Mutations in a nanobody directed at a Desulfonatronum nucleotidyltransferase family protein

The target is a nucleotidyltransferase family protein from Desulfonatronum.

Target sequence: MIEATTIDPATMQRYRETAKRRFDALARQRDERRTKAWEVAHAAGELLRRRFHARMVWVFGSLLQDGLFHDHSDVDVAALGLRQEDILKAVAAVTSLDSDISVDLVIFEDAPKSLRQIIQAEGRPV

Starting nanobody, numbered sequentially rather than by an antibody scheme: EVQLVESGGGVVQPGGSLRLSCVASRIDVSKQLMAWYRQTPGNQRDWLATITVADYKRYADSVKGRFTVSRDNAKNTVYLQMNSLRPEDTALYYCRDEFDEYWGQGTLVTVSS

Computed backbone of the complex, before any changes:
Amino acid sequence: MIEATTIDPATMQRYRETAKRRFDALARQRDERRTKAWEVAHAAGELLRRRFHARMVWVFGSLLQDGLFHDHSDVDVAALGLRQEDILKAVAAVTSLDSDISVDLVIFEDAPKSLRQIIQAEGRPV
Amino acid sequence: EVQLVESGGGVVQPGGSLRLSCVASRIDVSKQLMAWYRQTPGNQRDWLATITVADYKRYADSVKGRFTVSRDNAKNTVYLQMNSLRPEDTALYYCRDEFDEYWGQGTLVTVSS
Repeated sequence: MIEATTIDPATMQRYRETAKRRFDALARQRDERRTKAWEVAHAAGELLRRRFHARMVWVFGSLLQDGLFHDHSDVDVAALGLRQEDILKAVAAVTSLDSDISVDLVIFEDAPKSLRQIIQAEGRPV
Repeated sequence: EVQLVESGGGVVQPGGSLRLSCVASRIDVSKQLMAWYRQTPGNQRDWLATITVADYKRYADSVKGRFTVSRDNAKNTVYLQMNSLRPEDTALYYCRDEFDEYWGQGTLVTVSS
């Protein structure tokens, strides 16, 4: 037990309350960014299917796991069925969806087999 | 060697129904991204439906509401239930393992009066 002999109980309680407010505010900011990231992921799926005729689009990676999507995390999206001539345009279009949330587009057919297995087993279609 | 064998094709009147089967060997359809395609002479194969490992299903707009993809893991078989068939559904129908990129040999569906 750490003794705080130089700090009165009222002051210690204020420190605890301030720390709690900071933790709560950081948690809300993270949750708001995660919500926005899902909106961007759904927009990416819609855009890839409608404009670029992708047959399947998945979200995978940290966005699927609570607490693992951080301030600098990309939204990981995989697409099946993009035409080779459209790939650069598709990348440009999805990266332009949001100024803060980055989309990392994986071409399913070109991904290593181990990544394709993860996507098909754990990915969420959008 | 992986094999996908389609069956159940035939001649049917407009408005009729058919169920296609795709029996797989040397792959486990429960662990693969499986799809159905069709092809008319002189054209590329058109995607129709996909079924994921988690049973999520997606359809081309031209068949949505009329066709249903499903599978029976115990029989290692993927199905395409085709309802309200139209003459433009006449084609050679293929099963595909999208993950490992294997094709079946195809089964012919003819819709005519």

All structures and binding effects described here are computed, not measured.

Step 1. Y56D+E98Y ranks worse than the starting design, which remains the parent. In the parent, binder Y56 in CDR2 rests against target M56 and P125, while binder E98 in CDR3 forms a salt bridge with target R55 and contacts target L80. The variant has no reliable pose. Placing a charge on a nonpolar patch and removing a charge pair are both plausible costs.

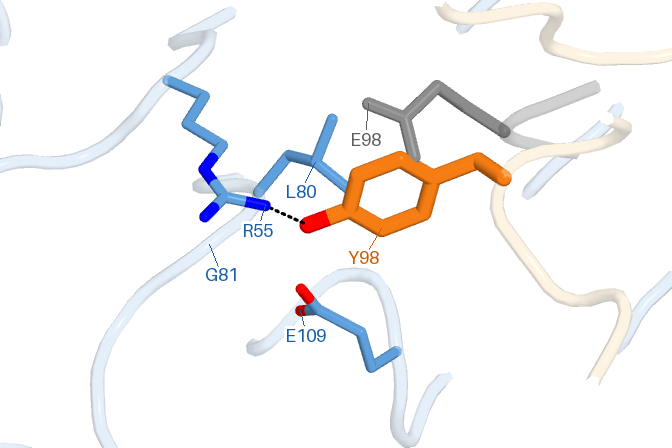
E98Y near target R55, L80, G81 and E109, with the old side chain gray, the new one orange and target residues blue. In every panel, a dashed line is a polar contact in that particular model; a bond that most other predictions lack is treated as absent in the text.

Step 2. L33Y+T50V is predicted to bind far more weakly than the parent. Binder L33 in CDR1 lies against target W58 and makes a backbone hydrogen bond to target Q120, and binder T50 in CDR2 contacts target M56. The variant cannot be placed with confidence. Tyrosine may be too bulky at 33, or the threonine hydroxyl may matter at 50.

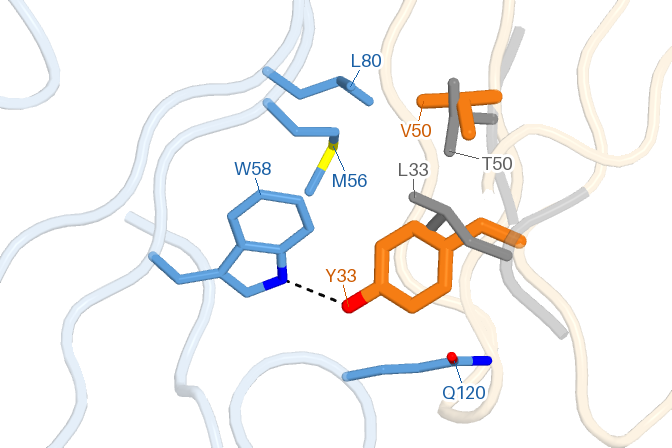
L33Y+T50V with target M56, W58, L80 and Q120.

Step 3. With R96E+F99N, predicted binding is greatly reduced, and no dependable pose emerges. In the parent's CDR3, F99 lies across the target helix bearing K113, R116, Q117 and Q120, a surface that a small polar asparagine probably covers poorly. Binder R96 sits near the like charge of target R55, but any benefit from reversing its charge does not rescue the pair.

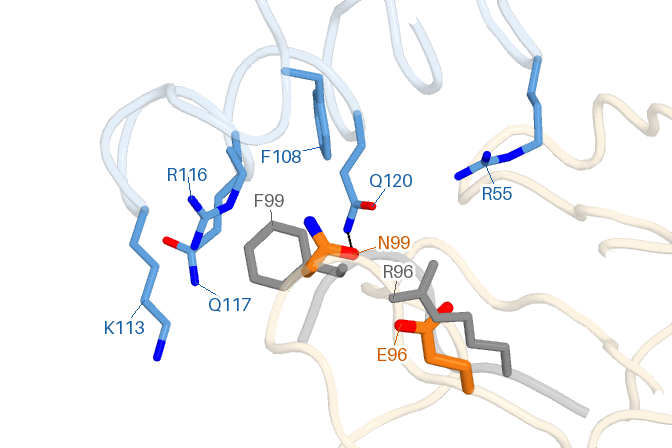
R96E+F99N with target R55, F108, K113, R116, Q117 and Q120.

Step 4. A54N+D100N is superior by the score and becomes the parent. Binder A54 in CDR2 has no stable contact, whereas N54 grazes target A121 and G123. In CDR3, binder D100 forms a salt bridge with target K113, and N100 gives this up without a lasting replacement. These contacts do not readily explain the gain, though they suggest that the bridge is dispensable.

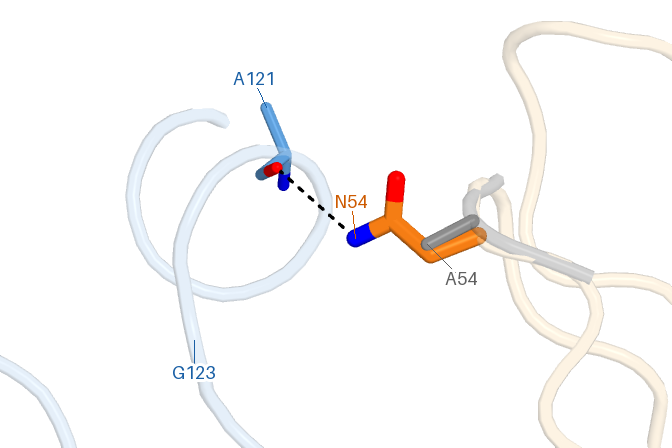
A54N beside target A121 and G123.

Step 5. T52Q+F99V is predicted to diminish binding and is not kept. Binder T52 in CDR2 contacts target M56; Q52 instead lies against target W58 and hydrogen bonds to it and to the backbone of target Q120. Binder V99 retains target R116, Q117 and Q120 but no longer reaches K113, which now hydrogen bonds to binder N100. Binder R58 also loses its packing against target R49. The added hydrogen bonds apparently do not repay the lost packing.

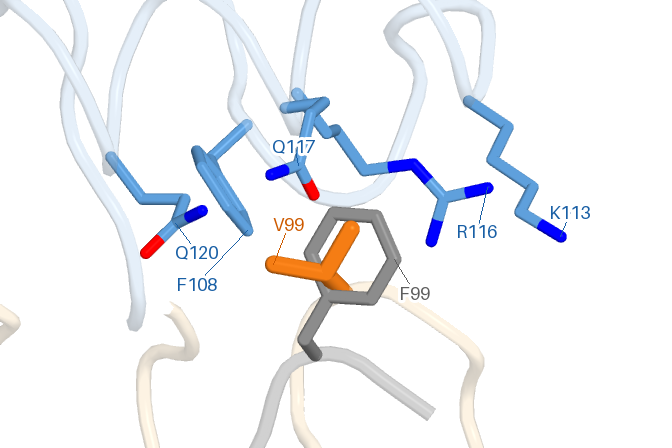
F99V with target F108, K113, R116, Q117 and Q120.

Step 6. T50W+Y56L ranks far worse than the parent. Both original binder residues contact target M56, and Y56 also covers target P125. With no trustworthy pose for the variant, the cause can only be inferred: tryptophan may crowd a site that fits threonine, and leucine lacks the flat face of an aromatic ring.

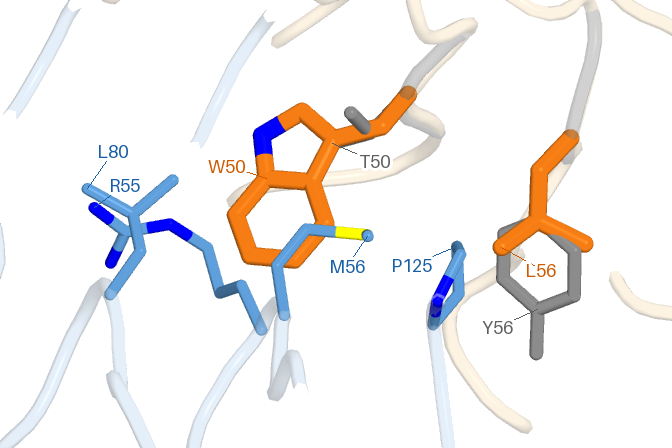
T50W+Y56L overlaid on the parent's pose, with target R55, M56, L80 and P125.

Step 7. L33R+R58N is far inferior by the score, and its binding mode is unresolved. L33R introduces a long charged side chain where leucine meets target W58. Binder R58 in CDR2, despite the like charge of target R49, packs against both R49 and target M56 and hydrogen bonds to the backbone of target R55. Asparagine removes the repulsion but is probably too short to keep these contacts.

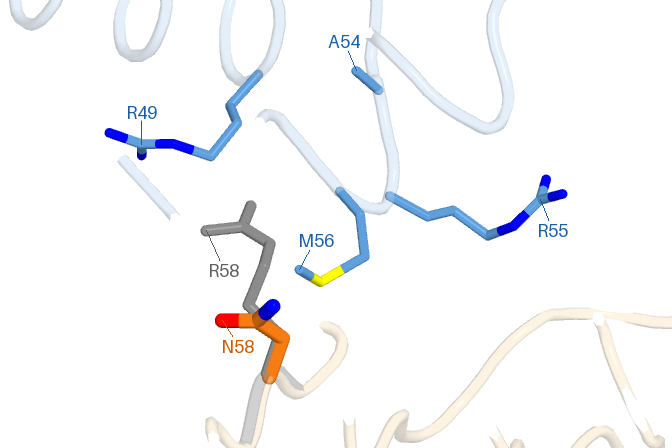
R58N overlaid on the parent's pose, with target R49, A54, R55 and M56.

Step 8. N54D+Y56F leaves predicted binding essentially unchanged, so the parent stays. Binder D54 brushes target A121 and G123 as N54 does, and binder F56 keeps the contacts with target M56 and P125. The hydrogen bond from binder R58 moves from the backbone of target R55 to that of V126. The result suggests that the ring at binder position 56 matters more than its hydroxyl.

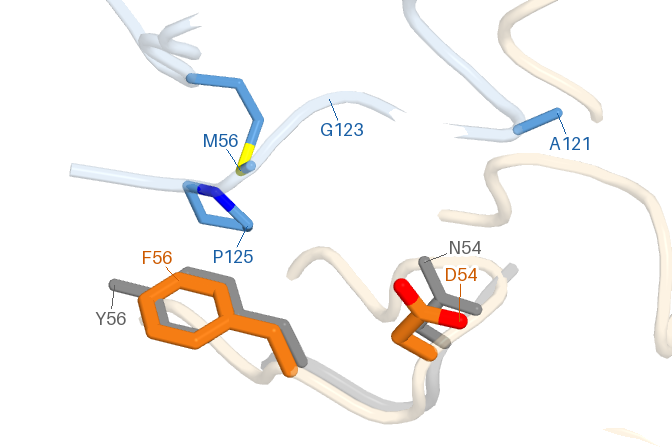
N54D+Y56F with target M56, A121, G123 and P125.

Step 9. T50Q+F99P is predicted to bind more weakly. Binder Q50 trades packing against target M56 for a hydrogen bond to the backbone of target R55, and binder P99 keeps target R116, Q117 and Q120 but loses K113. Nearby, binder N100 gains contacts with target K113 and Q117, and binder E101 forms a salt bridge with target R116. Binder R96 is no longer close to target R55, but binder R58 stops packing against target R49 and M56. As in step 5, the polar gains seem not to offset the lost packing.

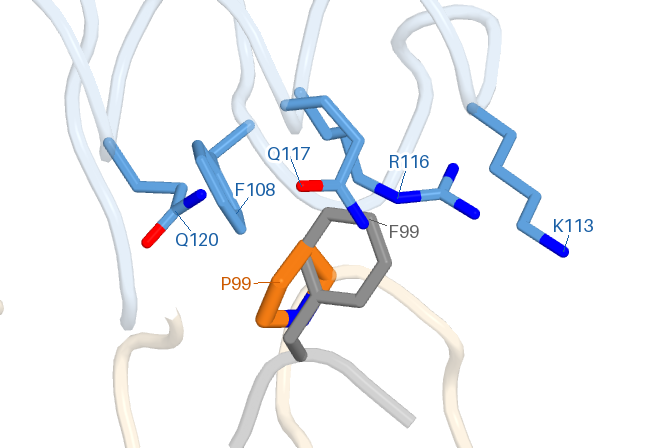
F99P with target F108, K113, R116, Q117 and Q120.

Step 10. Q32N+N54A ranks worse than the parent. Binder position 32 in CDR1 only skims target Q120 with either amide, while the return to alanine at 54 removes the light contact with target A121 and G123. Together with step 4, this is consistent with a benefit from N54, although neither step isolates it.

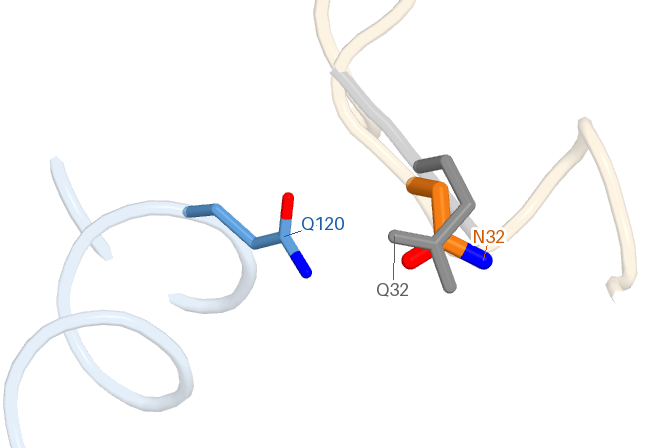
Q32N beside target Q120.

Step 11. For L33N+N54E, predicted binding is sharply reduced, and the complex has no well-defined arrangement. Asparagine at binder position 33 would offer target W58 less nonpolar surface than leucine does. Glutamate at 54 could also fit poorly beside target A121 and G123, though the tolerance of D54 in step 8 argues against charge alone as the cause.

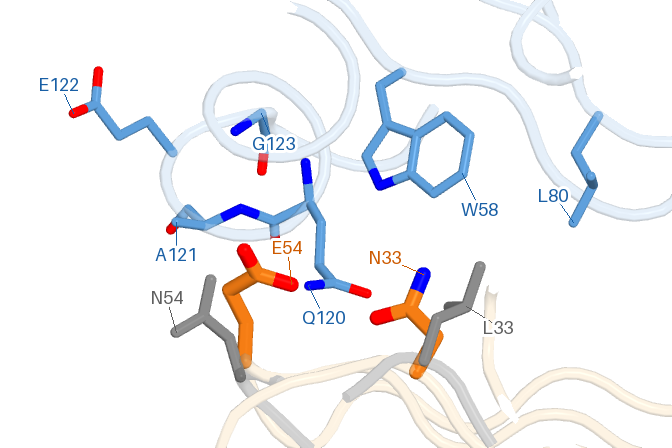
L33N+N54E overlaid on the parent's pose, with target W58, L80, Q120, A121, E122 and G123.

Step 12. R58F+F99N ranks far below the parent and yields no reliable pose. Phenylalanine cannot make the hydrogen bond from binder R58 to the target backbone, and asparagine removes the ring that spans the target helix from K113 to Q120. Both variants carrying F99N fare very poorly, but each includes a second mutation.

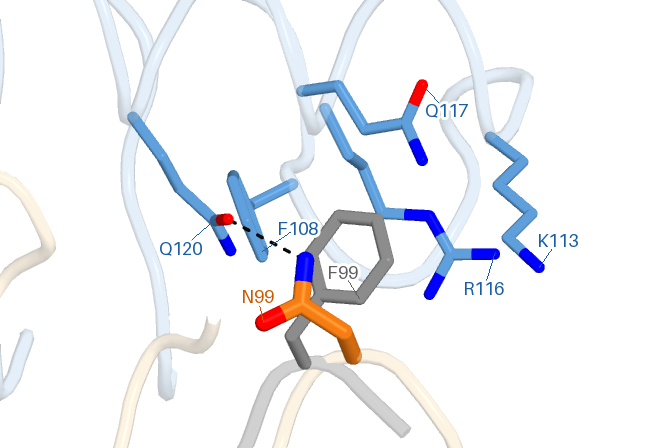
F99N with target F108, K113, R116, Q117 and Q120.

Step 13. D28S+K57I is predicted to boost binding, and both mutations are carried forward. Neither binder position, 28 in CDR1 or 57 in CDR2, has a persistent target contact before or after, so the contacts do not explain the gain. An indirect effect on loop shape is possible.

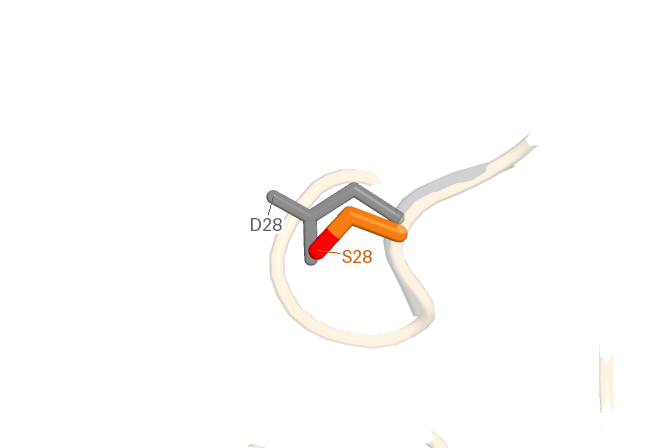
D28S, with no target residue close enough to be drawn.

Step 14. Y56Q+F99Y is predicted to bind far more weakly than the new parent and cannot be positioned reliably. Glutamine removes the binder ring that covers target M56 and P125. Tyrosine keeps the ring at 99 but adds a hydroxyl that may be hard to accommodate against the target helix. Either mutation could be responsible.

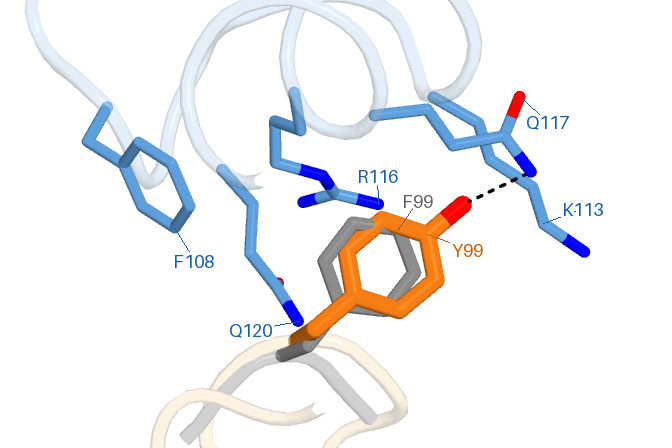
F99Y with target F108, K113, R116, Q117 and Q120.

Step 15. T52F+E98L is far inferior by the score, again without a dependable pose. In this parent, binder T52 makes only marginal contact with target M56, yet there may be no room for a phenyl ring. Leucine cannot replace the salt bridge from binder E98 to target R55, a pairing also removed in step 1.

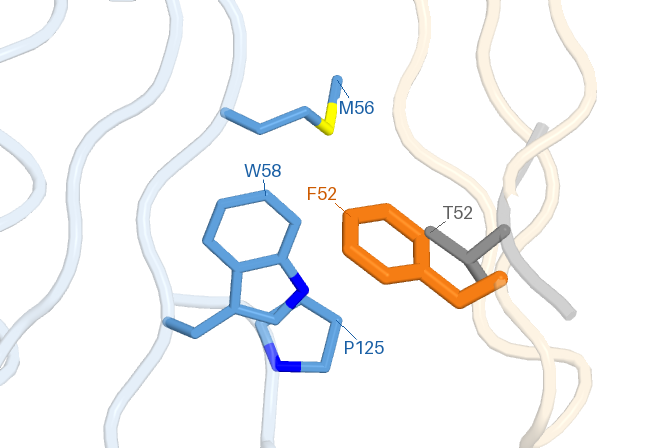
T52F with target M56, W58 and P125.

Step 16. With L33M+Y56F, predicted binding is improved, and the variant becomes the parent. Binder M33, like L33 in the preceding parent, contacts target W58 and F108 and makes the backbone hydrogen bond to target Q120. Binder F56 still covers target M56 and P125. Elsewhere, binder E98 gains packing against target L80, and binder F99 reaches target F108 while losing its backbone hydrogen bond to target R116. Flexible methionine may let this nonpolar region settle more closely. The neutral result with Y56F in step 8 points toward M33, but that step had a different parent and partner mutation.

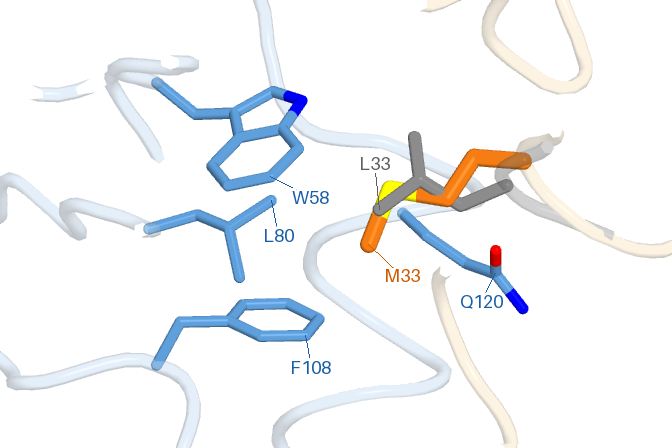
L33M with target W58, L80, F108 and Q120.

Step 17. V53M+R96Y ranks worse and is not kept. Binder V53 in CDR2 contacts target Q120, and M53 extends this to target A121. Binder Y96 removes the like charge near target R55 but makes no stable contact of its own. Both changes look harmless or helpful, so the contacts leave the decline unexplained.

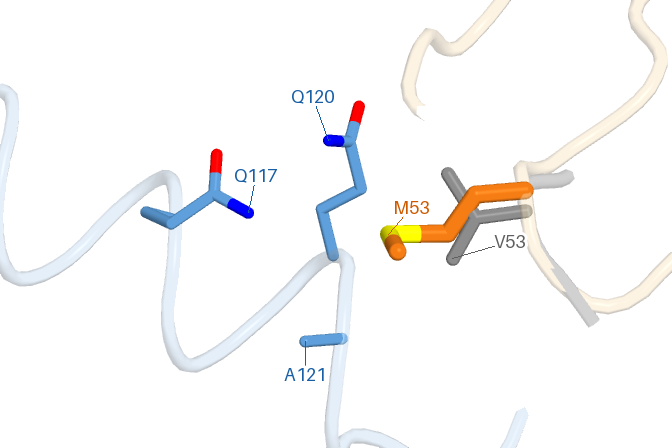
V53M with target Q117, Q120 and A121.

The best design overall comes from step 16 and carries D28S+L33M+A54N+Y56F+K57I+D100N. It ranks far better than the starting nanobody, and its interface is predicted with confidence.

Final sequence: EVQLVESGGGVVQPGGSLRLSCVASRISVSKQMMAWYRQTPGNQRDWLATITVNDFIRYADSVKGRFTVSRDNAKNTVYLQMNSLRPEDTALYYCRDEFNEYWGQGTLVTVSS

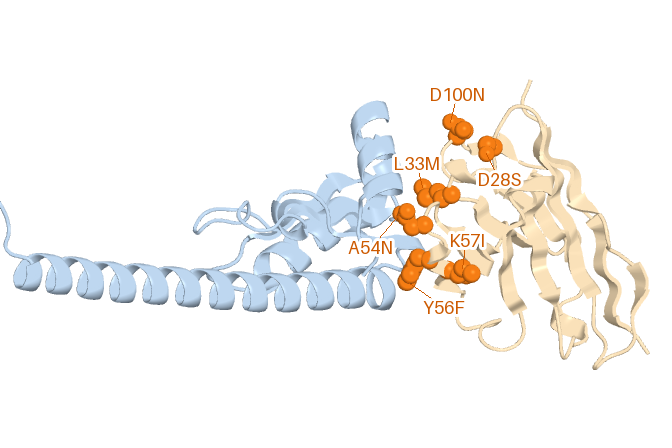
The whole final complex, with the target pale blue, the binder pale orange and side chains that differ from the start as orange spheres.

Against this target, the predictions favor nonpolar packing at three binder positions. Position 33 suits methionine or leucine against target W58 and F108. Position 56 suits phenylalanine or tyrosine over target M56 and P125. Position 99 suits phenylalanine against target F108 and the helix from K113 to Q120. Every variant with another residue at one of these positions ranks worse, although mutations always come in pairs and individual preferences remain inferences.

Around this core, the predictions favor keeping an acidic binder E98 paired with target R55, which the binder's framework residues Y37 and W47 also engage. They favor the long binder R58, which lies along target R49 and M56 and hydrogen bonds to the target backbone, along with compact residues at binder positions 50, 52 and 53 and a small polar one at 54. The final model also has backbone hydrogen bonds from binder K31 and M33 to target Q120, and a salt bridge from binder D61 to target R50.

The predictions disfavor enlarging binder positions 50, 52 or 53, placing strongly polar side chains at the three packing positions, and trading packing for extra hydrogen bonds. Nor do they reward replacing binder R58 or R96 simply because a target arginine is nearby, since no variant that does so improves predicted binding.